Minibinder design against cytochrome c from Bradyrhizobium quebecense

Target sequence: MKAMPFAAVLVAMSVAATIPTSWAESLPAASNSERYVPQLANIMTAAQLQHLKLWSAGTARNWPLAAYELQQIKESLVEAALLYRGIPVSNITTLASTISVISEAIDRKDPDRFVKEFGELTKGCNSCHQSMDRAFIVLRTPAEQPFSNQAFQPKGKP

Starting binder, 86 residues: DADRREIRRLLRELLRAYRELEREEGEGDDDDEPVSPAEAAFRRQWFNILLRIQRRFPAEAAAFQKRIDKGSLSSADEISILLDLL

Predicted starting complex, target first:
């Protein structure tokens, strides 16, 4: 790996070198103390589970859980784009737009809109896989909720 | 307006940073290899600027999306397209 002066990157950012609050709040836990960089496949495995849980929550009309899982998907995709050159940053900001649209459906508690926009999110996942020469990885709308060890019904308090 | 001028300035600084990164490291095509810390920092800045543009200039962001859908472009090409649109 070629050495690169960090000063060049810092100079590209203005006098306010402070990291924007939204950037810091959305950044996954840094691995600087342990030097851990997760494998891309592991990041995508987490995203796949979050995609499945998002569907399970939304179809059960558990809107807080759906919002939580959608945020987890966003964080996983951002992590992948920040760590791996093969993922163009613009591909992930495009998915961020799609995620914003499904977030609106969740906020409005609109189940028909949620189903439609979940389909668009799934198409976005597959589009990115095709652009990365991974067209053999195809996601679909889940056929069922497979988690026997989690309640997805809202108000499932003991 | 002041938001356009600030974002154009940031994009020009980002383009300079990208070219310096490219000179120091070359262009890697291994999509399974993690980027250097310097490239990760560049990508964070690029990501944040893109989100600001999407929020503040949605028409230009839509035009940008249509231009980049035509093929694989470098970050320098994408930044240049945004400079043309803003």
């Amino acid at each position: 790996m070629k050495a690169m002066p960090f000063a060049a990157v810092l100079v590209a950012m203005s006098v306010a070198a402070t990291i924007p609050t939204s950037w810091a709040e959305s950044l996954p836990a840094a691995s600087n103390s342990e030097r851990y960089v997760p494998q891309l496949a592991n990041i995508m495995t987490a995203a796949q589970l979050q995609h499945l849980k998002l569907w399970s929550a939304g179809t059960a009309r558990n809107w807080p859980l759906a919002a939580y899982e959608l945020q987890q998907i966003k964080e996983s995709l951002v992590e992948a784009a920040l760590l791996y050159r093969g993922i163009p940053v613009s591909n992930i900001t495009t998915l961020a737009s799609t995620i914003s649209v499904i977030s609106e459906a969740i906020d409005r508690k609109d189940p028909d809109r949620f189903v439609k926009e979940f389909g668009e999110l799934t198409k976005g996942c597959n589009s990115c896989h095709q652009s990365m020469d991974r067209a053999f990885i195809v996601l679909r709308t889940p056929a069922e909720q497979p988690f026997s060890n989690q309640a997805f019904q809202p108000k499932g308090k003991p | 307006d002041a938001d356009r001028r600030e974002i154009r300035r940031l994009l020009r600084e980002l383009l300079r940073a990208y070219r310096e990164l490219e000179r120091e490291e070359g262009e890697g095509d291994d999509d399974d290899e993690p980027v250097s810390p310097a490239e990760a920092a560049f990508r964070r800045q690029w990501f944040n600027i893109l989100l600001r543009i999407q929020r503040r200039f949605p028409a230009e962001a839509a035009a940008f999306q249509k231009r980049i859908d035509k093929g694989s472009l470098s970050s320098a090409d994408e930044i240049s397209i945004l400079l043309d649109l803003l």

The site on the cytochrome centers on a loop, Y84 to P88, and its flanking helices. V78, L82, L83 and V89 offer nonpolar surface, R85 a positive charge, and S90, T93 and T94 a cluster of hydroxyls. The binder meets these with a loop carrying P34 and V35, a face of helix 2 running from E39 to Q54, Q65 on helix 3 and E78 on helix 4.

All structures and outcomes here are computational predictions, untested by experiment. Each variant is built on and compared with the baseline, the best design so far.

1. E24→R, in binder helix 1, and E27→L, in the following loop, are together predicted to stabilize the complex. Neither glutamate has a lasting contact with the target. R24 has none either, and L27 only grazes target R85, so the contacts do little to explain the gain. Both mutations enter the baseline.

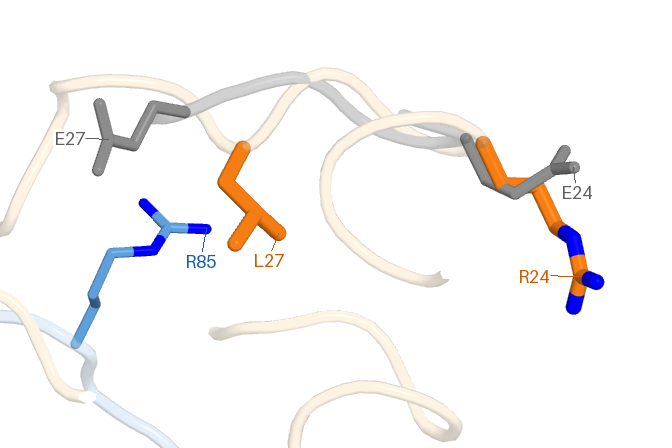
E24→R and E27→L near target R85, with the old binder laid onto the new pose, old side chains in gray, new ones in orange and target residues in blue. These views use one predicted model apiece and draw its polar contacts as dashes; some don't hold up in repeat predictions, and the text doesn't count them.

2. E39→Y with E78→M is predicted to be severely damaging, and the baseline stands. Binder E39 forms a salt bridge with target R85, while E78 lightly touches target S90. The variant cannot be placed reliably on the target, so its contacts are unknown. Losing the charge pair is a plausible cause, though the two mutations are not separated.

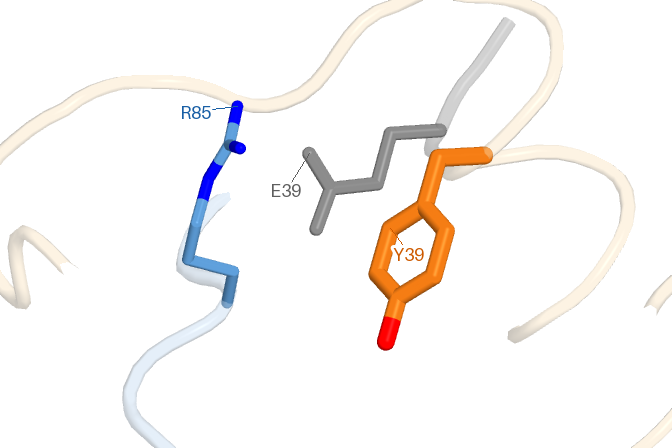
E39→Y beside target R85.

3. The binder loop mutations D31→H and E33→D are predicted to be tolerated, with no clear gain, and are not kept. H31 rests against target G86 as the aspartate does, and D33 skims target L83 and Y84 as the glutamate does. These contacts seem to depend little on the exact side chain.

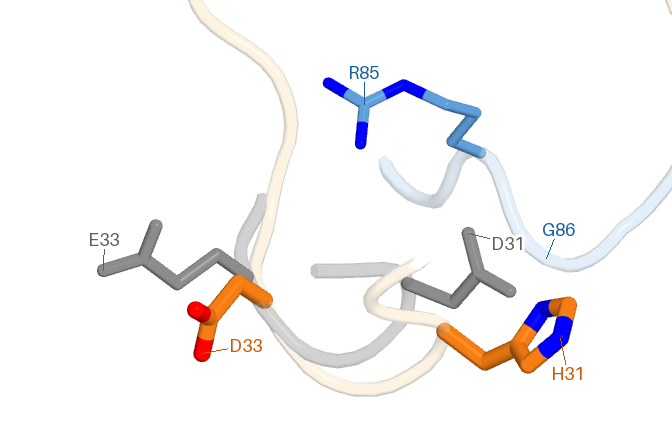
D31→H and E33→D with target R85 and G86.

4. Combining P34→A, Q54→Y and F64→M is predicted to destabilize the complex, so none is adopted. Binder A34 retains the proline's contacts with target V37 and Y84. Y54 still lies against target T93, but its hydrogen bond goes to T94 instead, and M64 loses a faint contact with target S90. The shifted bond or a looser loop without proline could account for the cost.

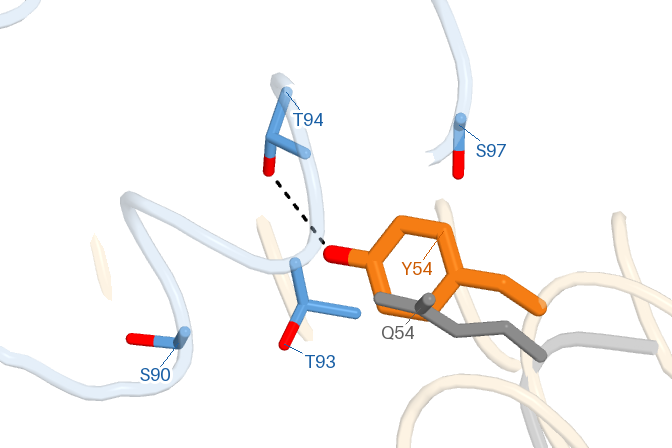
Q54→Y among target S90, T93, T94 and S97.

5. V35→W plus Q54→N is predicted to destabilize the complex greatly and is discarded. In the baseline, binder V35 nestles against target L83, Y84 and R85 and makes a main-chain hydrogen bond with the L83 backbone, while Q54 bonds to target T93. No dependable pose emerges for the variant. Tryptophan may crowd the loop, and the shorter asparagine may not reach T93.

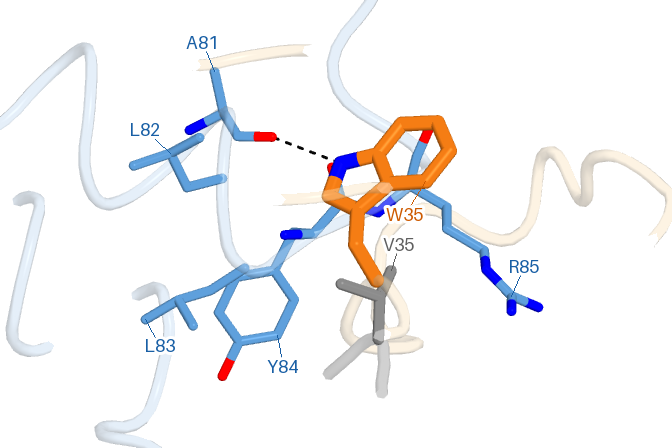
V35→W against target residues A81 through R85.

6. A40→S, alone in helix 2, is predicted to be advantageous and joins the baseline. The alanine scarcely reaches target L82, whereas the serine hydrogen-bonds to that residue's backbone. The gain belongs to this mutation, probably because a hydroxyl supplies a polar partner with very little added bulk.

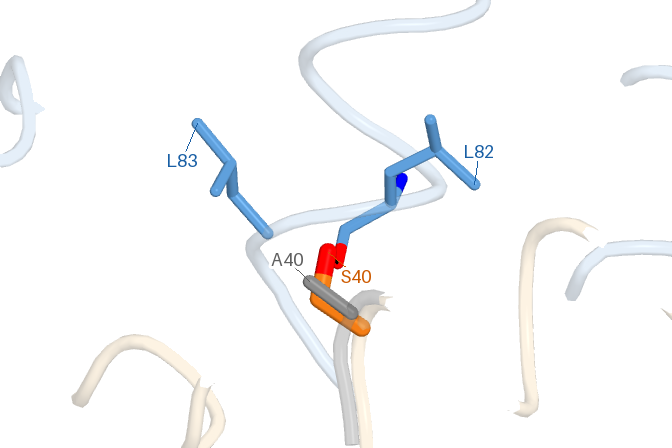
A40→S next to target L82 and L83.

7. For I68→T with K70→G, the predicted effect is neutral, and the baseline is unchanged. Binder position 68 gives up a marginal contact with target S90, and position 70 picks up an equally marginal one with target S131. Binder Q65 also loses its hydrogen bond to target T94, with no evident net cost.

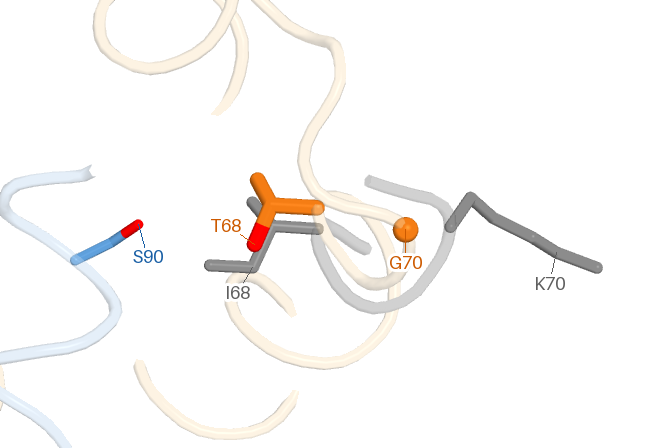
K70→G and I68→T, shown with target S90.

8. F47→L and L50→Q, both in helix 2, are predicted to stabilize the complex and are carried forward. Binder L47 keeps the phenylalanine's nonpolar contacts with target V78 and V89 but no longer reaches T93. At position 50, leucine only packs against target V89, S90 and T93, whereas glutamine hydrogen-bonds to S90 and T93. Binder F64 loses its contact with S90. An amide likely suits these hydroxyl-bearing residues better than a hydrocarbon, although L47 may also contribute.

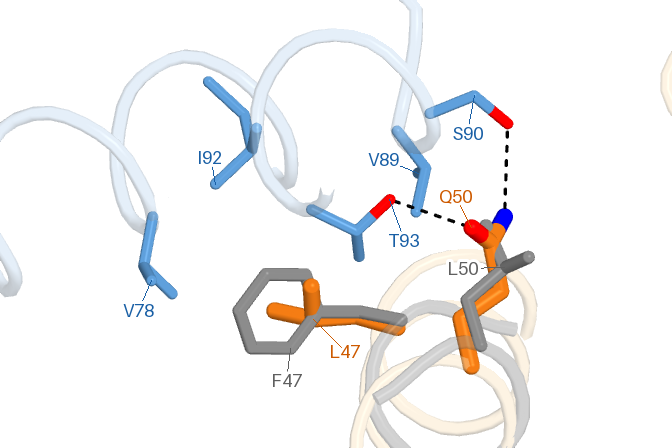
F47→L and L50→Q facing target V78, V89, S90, I92 and T93.

9. Together, E33→N, Q65→K and S72→G are predicted to be advantageous, and all three pass into the baseline. Binder Q65 engages only target T94. K65 keeps that hydrogen bond and adds others to target T93 and the S90 backbone. Position 33 remains peripheral and position 72 makes no steady contact, so the lysine, with its longer reach and donor-rich tip, is the likeliest contributor, though it is not tested alone.

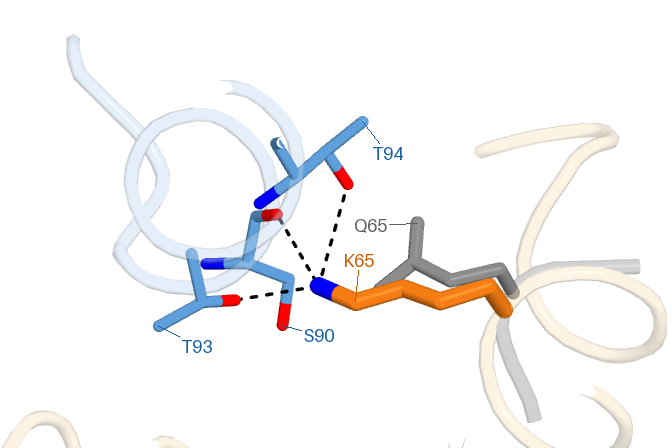
Q65→K with target S90, T93 and T94.

10. Q50→A is predicted to be damaging, so glutamine stays. Alanine cannot make the side-chain hydrogen bonds to target S90 and T93 and only brushes V89 and T93. Binder K65 also loses its bonds to target S90, T93 and T94, and a new contact between binder L47 and target I92 does not compensate. This single mutation suggests that Q50 both engages the target and helps organize the neighboring polar network.

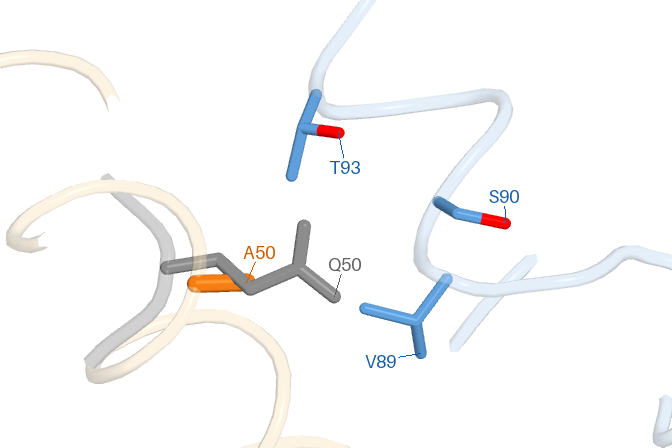
Q50→A opposite target V89, S90 and T93.

11. The pair L27→Y and R43→Q is predicted to destabilize the complex and is dropped. Binder R43 hydrogen-bonds to the backbone of target A81, Y84 and I87. Q43 keeps only the A81 bond and trades packing on V89 for R85. Binder Y27 now leans on target R85, and binder D31 gains contact with target M132 and a salt bridge to R134. These additions apparently cannot replace a guanidinium group that spans several backbone carbonyls.

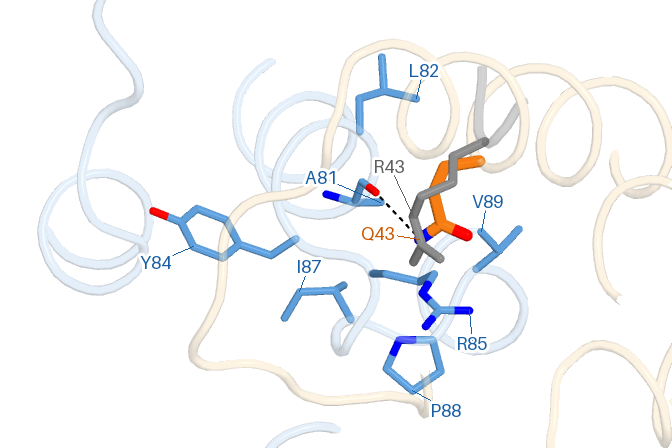
R43→Q at the target loop, including A81, Y84, R85 and I87.

12. With E39→R and L51→F, the complex is predicted to be destabilized, and neither is retained. Binder R39 loses the salt bridge to target R85, whose charge it now shares, and finds no other steady partner. F51 extends the leucine's packing on target T93 to A96, but binder Q54 stops packing against T93 and K65 loses its bonds to target S90 and T93. Charge reversal, crowding of the polar cluster or both may be responsible.

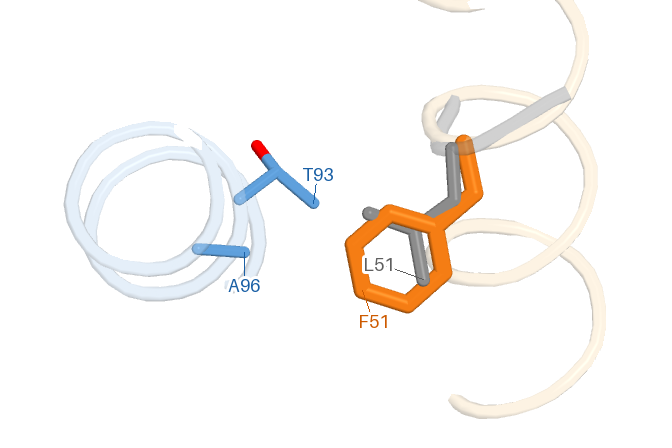
L51→F beside target T93 and A96.

13. A variant carrying R43→T, Q54→R and K65→M is predicted to be damaging and is set aside. Binder T43 touches target L82 but makes none of the arginine's backbone bonds. M65 packs against target S90 without the lysine's hydrogen bonds, and binder E78 loses its bond to S90. R54 bonds to target T93, T94 and S97, where glutamine bonds only to T93, yet the losses seem to outweigh this.

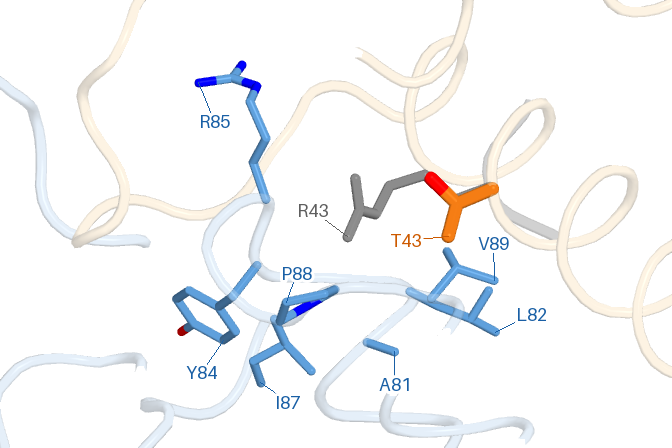
R43→T at the target loop, including A81, L82, Y84 and I87.

14. V35→M with Q50→L is predicted to be strongly damaging, leaving the baseline as it is. Binder M35 preserves the valine's contacts and also reaches target L82, while binder R43 loses its packing there. L50 replaces the hydrogen bonds to target S90 and T93 with packing on V89 and T93, and binder K65 and E78 both lose their bonds to S90. The weakened network echoes variant 10, and methionine may add to the cost by displacing R43 from L82.

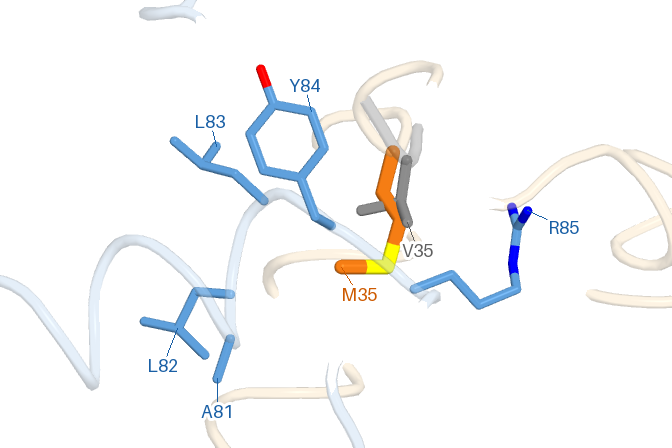
V35→M against target residues A81 through R85.

15. V35→L, P37→W and K65→N are jointly predicted to destabilize the complex sharply and are not kept. In the baseline, binder V35 fits against target L83 to R85, P37 just reaches target R35, and K65 bonds to target S90, T93 and T94. The variant's placement is too uncertain to assign contacts. Extra bulk at 35 and 37, or a shorter donor at 65, could each contribute.

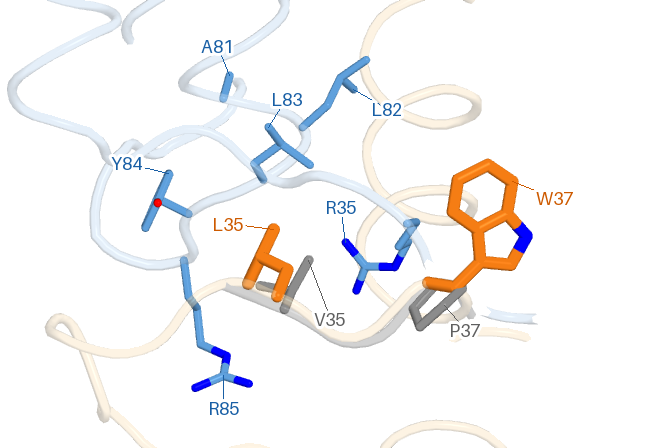
V35→L and P37→W near target R35 and A81 through R85, with the variant laid onto the earlier design's pose.

The best design overall is variant 9, predicted to form a far more favorable complex than the starting binder, with a confidently modelled interface. It carries E24→R, E27→L, E33→N, A40→S, F47→L, L50→Q, Q65→K and S72→G.

Final binder: DADRREIRRLLRELLRAYRELERREGLGDDDDNPVSPAESAFRRQWLNIQLRIQRRFPAEAAAFKKRIDKGGLSSADEISILLDLL

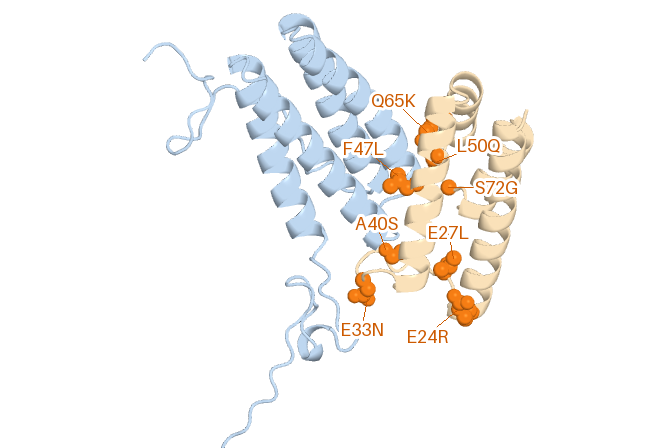
The whole final complex, with the target in pale blue, the binder in pale orange and side chains that differ from the start as orange spheres.

Around the target loop, the predictions favor a binder that engages the backbone: compact V35 pairing main chains with L83, a small hydroxyl at 40 bonding to L82, and arginine at 43 reaching A81, Y84 and I87. An acid at binder position 39 complements target R85. Nonpolar W46 and L47 on the binder cover the target's V78 and V89 patch, and L51 rests on T93. At target S90, T93 and T94, the predictions favor long polar side chains, with binder Q50 and K65 supported by Q54 and E78.

Only S40 and Q50 are backed by single mutations. The combined variants argue, less directly, against enlarging binder position 35, removing the acid at 39, shortening R43 or replacing Q54 or K65. Extra contacts elsewhere are not predicted to make up for disrupting the backbone bonds or the polar network.